The target is a PEP-CTERM sorting domain-containing protein from an Armatimonadota bacterium. Its binding site combines a cluster of aromatic side chains with exposed backbone along a strand and nearby loops, and the design set against it is a 70-residue minibinder.

Target sequence: MKFNRLAVVGATLFCLAGTSFAQFYGGDFDDRNGFAVDFDAYTYDDFDVTGAGLLVSDIYANCLTNATIGVMNWEIRSGISEGSGGILEASGSGAITQTATGRSGFGFDEYELRISGLATALAPGTYFVGVNVGDLLGARAFVSTTSGANSIGSPIGNGNTFLNSAFFGFTYTNWENLVGPGPWDVSYGVDGEAVPEPATLVALGIGLAALAARRRRS

Starting binder: MKLKITKEEAREKALELQRRLVVFPFRQEGDFLVTEEEDEEDYRALAKSLDKALRMLGFEDFEVSVVEED

This is the structural model for those sequences.
């Protein structure tokens, strides 16, 4: 009987320490439009980090494209507003895995473009994720718009989506100012490990101390 | 419905922006821009956004209007 409680504590520790989860997903393609992420264009959308924080492992974007894309650039920012990029919290570039989603629109197939193996720590708060795939030499890439179907996390369907591109001549410009009234959101995802809450760590420490005390009495 | 932009340079930029920024582009029919939008309300919303985008790019002395087909 008492061993079963210790096994539950051990399983709890393993779950807290070991698994990357989807922490944010804006939602599936809604067939409304797609927004440029090629050339020098970054499209940004917001997401919340709750609890004690997030260790980001993956960033992905569902993009309408007929290209094979090898590399994706990414940024995480805070405090984007009209004309202002706020603070650049993290950025990178890397090889992607490109996987068909099974959706299509506007003469393009949709693909998940995923960067993995990241180790970006974020404190609780609201951030913006943005991606760019560079000049595709005649091919195109557009991140799919979404209305929040199959979404994870928050905020969902709030708009608050921005373009930054010197090539197109826009500085952190809300997409509503470019394509009309929204809300406009895009099909981005952020996966990672939730940072354990302090109360959870205390409970685990109490359980391990109880186990150690029993072993001394055996 | 269709869109009229009174300044040629602004109209050409609007076509470029739509072809390159989004998957739902205008096409040119003479001096007009046409999209697959069927609703007058949608065309007016697009006209307002296009007017704003062009002014952000520094264009002046133009109008964007919605024109009914005969």
């Amino acid at each position: 009987m008492k061993f079963n409680r210790l096994a539950v504590v051990g399983a709890t520790l393993f779950c807290l320490a070991g698994t990357s989860f989807a922490q944010f997903y804006g939602g599936d393609f809604d067939d409304r439009n797609g927004f440029a992420v090629d050339f020098d264009a970054y499209t940004y959308d917001d997401f919340d980090v709750t609890g004690a924080g997030l260790l980001v492992s993956d960033i992905y974007a569902n993009c309408l494209t007929n290209a094979t894309i090898g590399v994706m650039n990414w940024e995480i920012r805070s405090g984007i507003s009209e004309g202002s990029g706020g603070i650049l919290e993290a950025s990178g570039s890397g090889a992607i895995t490109q996987t068909a989603t099974g959706r299509s629109g506007f003469g393009f197939d949709e693909y998940e473009l995923r960067i993995s193996g990241l180790a970006t720590a974020l404190a609780p708060g609201t951030y913006f994720v943005g991606v760019n795939v560079g000049d595709l030499l005649g091919a195109r890439a557009f991140v799919s718009t979404t209305s929040g179907a199959n979404s994870i996390g928050s905020p969902i369907g709030n708009g608050n989506t921005f373009l930054n591109s010197a090539f197109f001549g826009f500085t952190y410009t809300n997409w509503e100012n470019l394509v009309g009234p929204g809300p406009w959101d895009v099909s981005y995802g952020v996966d990672g490990e939730a940072v354990p809450e302090p109360a959870t760590l205390v409970a685990l420490g109490i359980g391990l101390a109880a186990l150690a005390a029993r072993r001394r009495r055996s | 419905m269709k869109l009229k932009i009174t300044k040629e340079e602004a109209r050409e930029k609007a076509l470029e922006l739509q072809r390159r920024l989004v998957v739902f582009p205008f096409r040119q029919e003479g001096d007009f821009l046409v999209t697959e939008e069927e609703d007058e309300e949608d065309y007016r919303a697009l006209a307002k956004s296009l007017d704003k985008a062009l002014r952000m790019l520094g264009f002046e002395d133009f109008e964007v209007s919605v024109v009914e087909e005969d």

Every structure and every effect on binding here comes from computation, and none has been measured.

At the start, the binder's first helix rests against target F168, F170 and W175. The loop after it runs along target N33 and G34, while the second helix reaches from target G169 to P181. Each step makes substitutions in the template, meaning the best binder so far.

Problem: Do L17V, R20A and V23A together make this a weaker binder?

Solution: No, a stronger one is predicted, and it becomes the template. Binder V17 still meets target F170, which binder L21 now reaches too. A20 gives up target F167 and A23 gives up target F108, but both keep their backbone hydrogen bonds. Smaller side chains may let the backbone settle more comfortably, though no single substitution can take the credit.

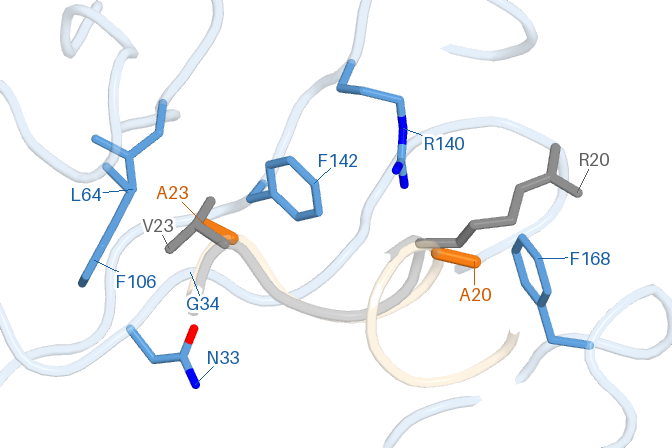
V23A and R20A near target G34, F106, R140 and F168, with old side chains gray, new ones orange and target residues blue. Dashes in these pictures mark polar contacts in a single prediction; only those that persist from model to model count as bonds in the text.

Problem: Up, down or flat: how do A20V and L46F affect binding?

Solution: Sharply down, with no reliable binding pose predicted. In the template, binder A20 sits against target F168 and binder L46 grazes target V179. Either larger side chain could cause crowding, and this pair cannot tell us which.

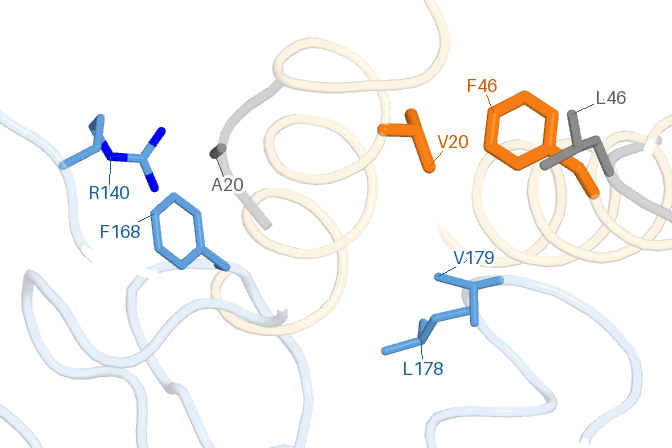
A20V and L46F, overlaid on the earlier pose, near target R140, F168 and V179.

Problem: Do V22L and F24Y leave the target held more firmly?

Solution: No, far less firmly in the prediction, which finds no convincing pose. Binder V22 lay against target N33, F35 and W175, and binder F24 against target F106. Both replacements are chemically mild but larger, so the loop may have little spare room.

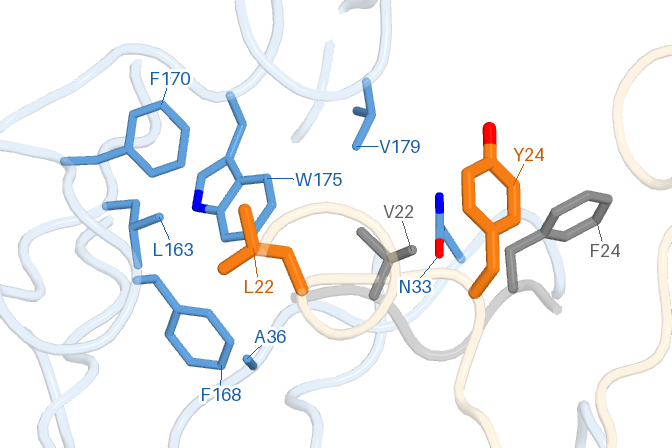
V22L and F24Y near target N33, W175 and V179.

Problem: Does A53S weaken binding?

Solution: No, it is predicted to strengthen it, and the substitution joins the template. Serine keeps the alanine's contact with target F170 and adds a hydrogen bond to the backbone of target N177. A small hydroxyl seems well suited to this border between nonpolar and polar surface.

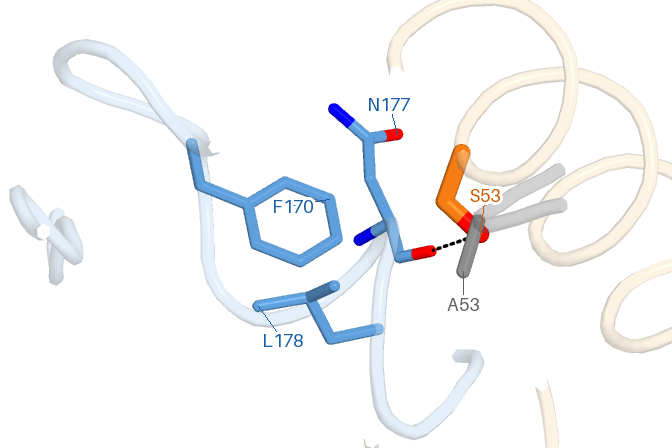
A53S beside target F170, N177 and L178.

Problem: Up, down or flat: what does F24N do to binding?

Solution: Flat, by prediction, so the template keeps F24. Asparagine preserves both the backbone hydrogen bond to target N33 and the contact with target F106. The aromatic ring appears dispensable.

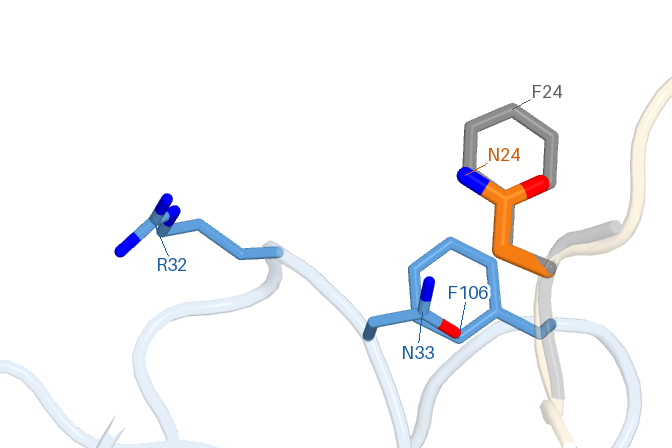
F24N beside target R32, N33 and F106.

Problem: Is the target bound more firmly after E29V?

Solution: No, predicted binding is far weaker, and no dependable pose emerges. Binder E29 sits in a strand and has no lasting contact with the target, so contacts don't explain this. An effect on the binder's own fold is possible.

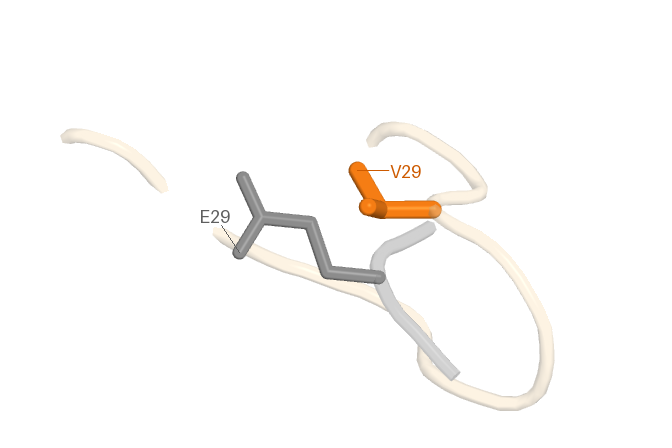
E29V overlaid on the earlier pose, with no target residue close enough to draw.

Problem: Does E37L make for a weaker binder?

Solution: No, modelled binding is about the same, and the template stays. Binder E37 had no regular partner, and leucine only brushes target P181. Binder D42 and L46 gain contacts with target P181 and G180 respectively, while binder K52 stops packing against target N177. These shifts may simply cancel.

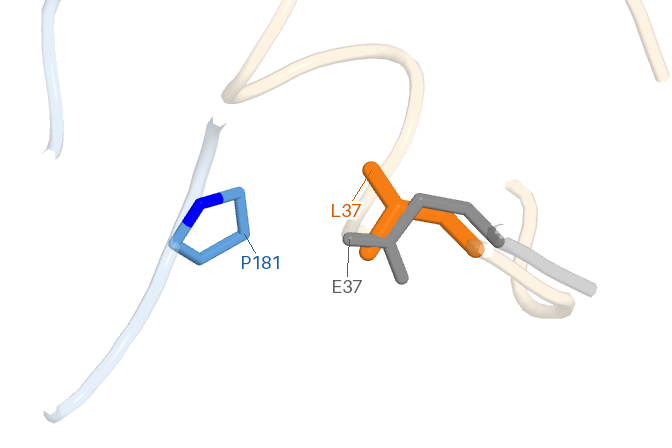
E37L near target P181.

Problem: Up, down or flat: how does L46F alone affect binding?

Solution: Steeply down, and the prediction cannot place the binder with confidence. Binder L46 only skims target V179, G180 and P181, yet a rigid ring may not fit there or may disturb the binder's own packing. This substitution could account for the earlier loss with A20V, leaving that valine's effect unknown.

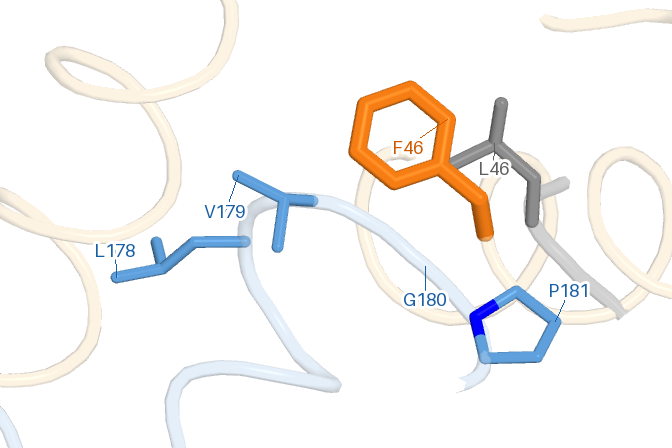
L46F, overlaid on the earlier pose, near target V179, G180 and P181.

Problem: Do A20H and A23V give a firmer hold on the target?

Solution: No, a much looser one is predicted. Binder H20 keeps the alanine's contacts with target R140 and F168, and V23 regains its packing against target N33 and F108. The contacts don't explain the drop, and touching more of the target is evidently no guarantee of improvement.

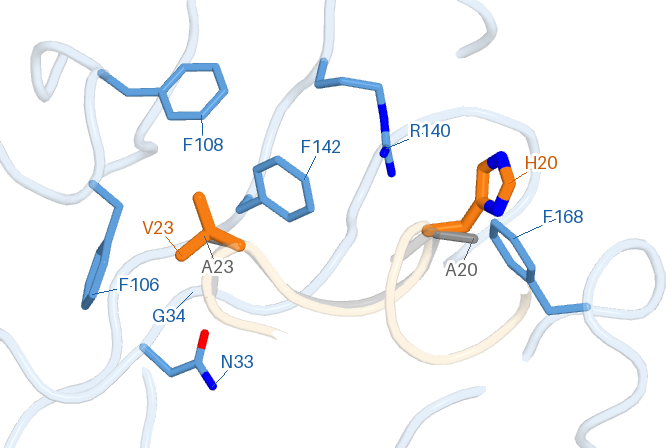
A23V and A20H near target G34, F108, R140 and F168.

Problem: Do A20R and A23P weaken the binder?

Solution: Yes, greatly, according to the model. Binder R20 recovers target F167, and binder K52 gains a salt bridge to target E82, but P23 loses the backbone hydrogen bonds to target N33 and G34. Proline has no amide hydrogen to donate, making it the likelier culprit, although it was not tried alone.

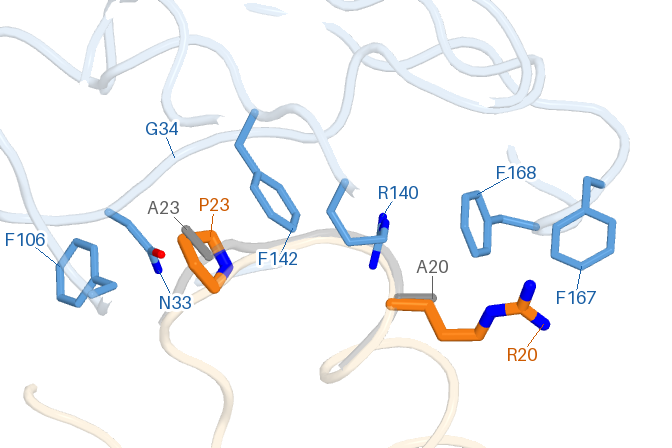
A23P and A20R near target N33, G34, R140 and F167.

Problem: Up, down or flat: where do V22R, F24S and E37V take binding?

Solution: Far down, with no trustworthy pose computed. Binder V22 had rested on target F35 and W175, an awkward setting for a long, charged arginine. Serine may also be too short to replace binder F24 against target F106, while binder E37 had no steady contact to lose. The effects cannot be separated.

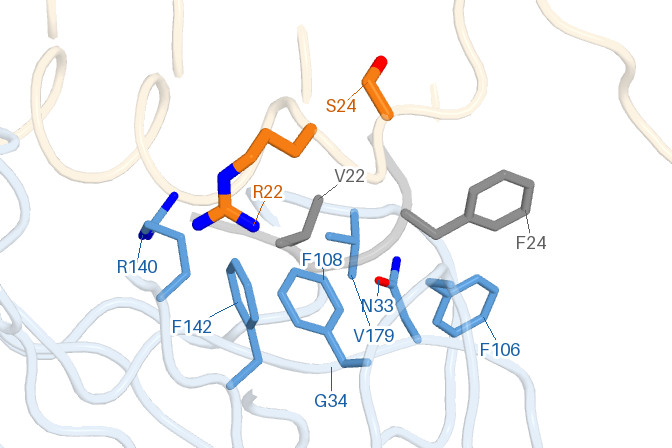
V22R and F24S, overlaid on the earlier pose, near target N33, F106 and V179.

Problem: Does L21M bind the target more firmly than the template does?

Solution: No, less firmly, the model predicts. Methionine keeps the backbone bond to target A36 and the contacts with target F168, F170 and W175, but trades target L163 for L178. Binder V17 also loses target F170. Branched leucine probably fills this aromatic pocket better than a flexible chain does.

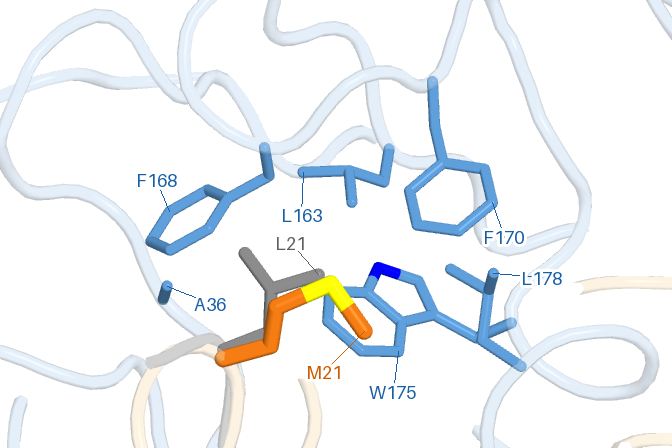
L21M among target L163, F168, F170, W175 and L178.

Problem: Does V17M make binding weaker?

Solution: Yes, far weaker in the prediction, with no well-defined pose. Binder V17 lies against target F170, as the starting leucine did. Greasy character alone seems insufficient, and a shorter, branched shape may matter.

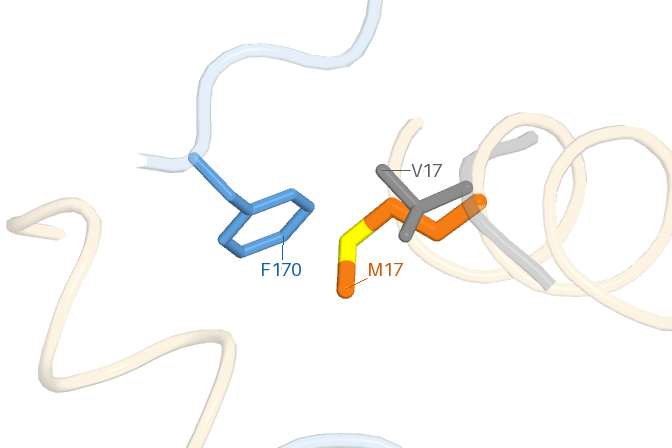
V17M beside target F170.

Problem: Up, down or flat: what is the effect of L57G?

Solution: Heavily down, and the model settles on no pose. Binder L57 covered target G169 and F170. Glycine removes that nonpolar cover and may also loosen the binder's second helix.

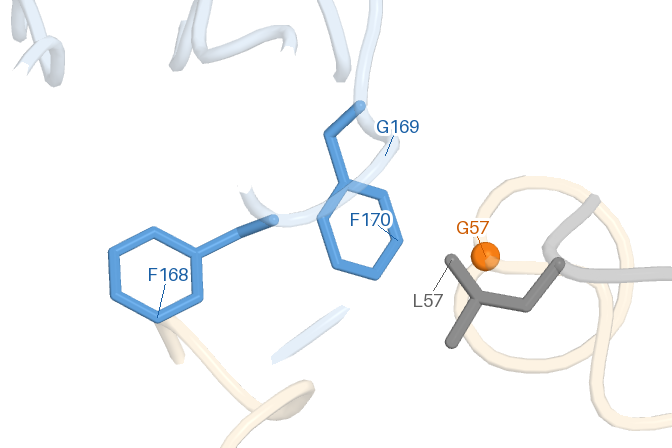
L57G, overlaid on the earlier pose, near target F168, G169 and F170.

Problem: Do V22T and F24N together hold the target more firmly?

Solution: Yes, more firmly by prediction, and both enter the template. Binder T22 exchanges valine's packing on target F35 and W175 for light contacts, including target N33, W175 and V179. Binder N24 keeps its earlier contacts, packs against target N33 and adds a hydrogen bond to the backbone of target R32. Since F24N alone was flat, threonine seems to matter, perhaps by letting the loop shift so that asparagine can make that bond.

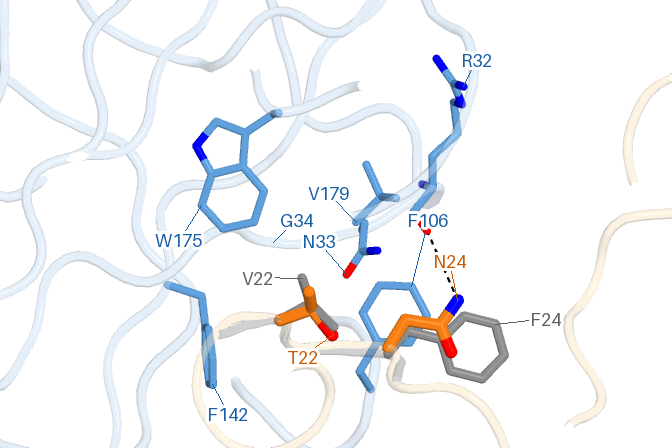
V22T and F24N near target R32, N33, F106 and W175.

Problem: Is the binder weaker with L21K?

Solution: Yes, much weaker, as modelled. Lysine still reaches target F168, F170 and W175 and keeps the backbone bond to target A36, but its packing shifts from A36 to target L178. Binder R19 also loses its backbone hydrogen bond to target R140. Placing a charge in this nonpolar pocket is probably costly.

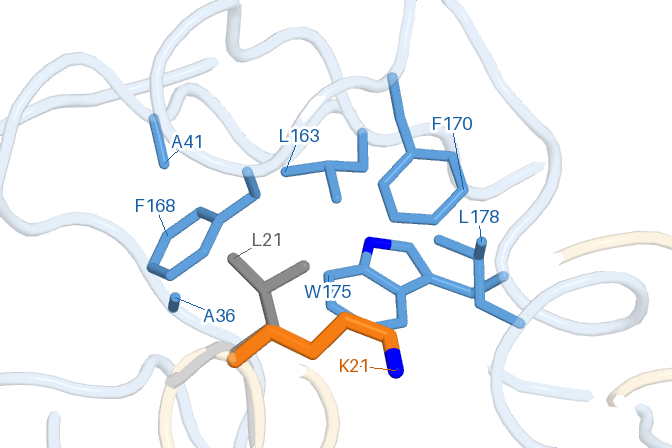
L21K among target A36, F168, F170, W175 and L178.

Problem: Up, down or flat: how do E16D and L21A affect binding?

Solution: Down, in the prediction. Binder D16 loses a faint contact with target F168, and A21 no longer packs on target A36 or F170. Binder R19 loses its bond to target R140, though binder L46 gains target G180. An underfilled pocket would fit the other results at position 21, but E16D may contribute.

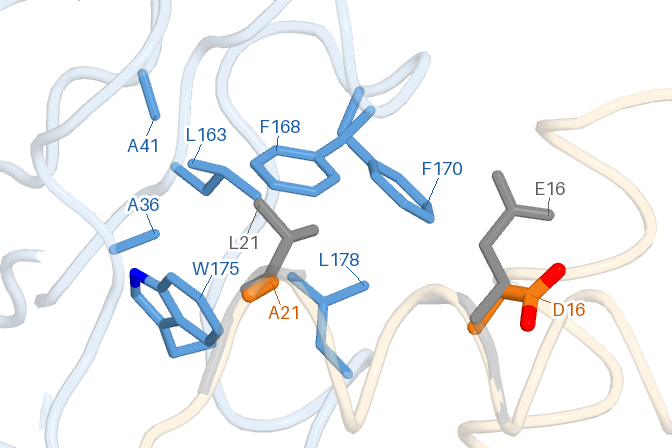
L21A and E16D near target A36, F168, F170 and W175.

The best design overall carries L17V, R20A, V22T, V23A, F24N and A53S. It is predicted to bind far better than the starting binder, with a confidently modelled interface.

Final binder: MKLKITKEEAREKALEVQRALTANPFRQEGDFLVTEEEDEEDYRALAKSLDKSLRMLGFEDFEVSVVEED

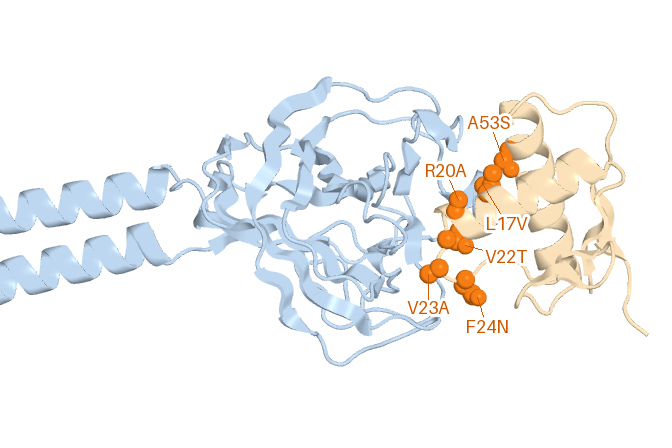
The final complex, with the target pale blue, the binder pale orange and side chains that differ from the start as orange spheres.

So what does this target want? The predictions favor branched, nonpolar side chains against its aromatic cluster: binder L21 among target F168, F170 and W175, with binder V17 and L57 covering F170. They also favor backbone hydrogen bonds from binder positions 19 to 24 to target R140, A36, G34 and N33. Alanine serves well at binder positions 20 and 23, though neither was tested alone. Small polar residues suit the margins, with binder S53 bonding to the backbone of target N177, and binder N24, alongside T22, to that of target R32.

The predictions argue against charge or methionine at binder position 21, methionine at 17, phenylalanine at 46, glycine at 57 and valine at 29, even though that position lies off the interface. Less certainly, since these were tried only in combinations, they discourage extra bulk at 20, 22 and 23, alanine at 21 and proline at 23.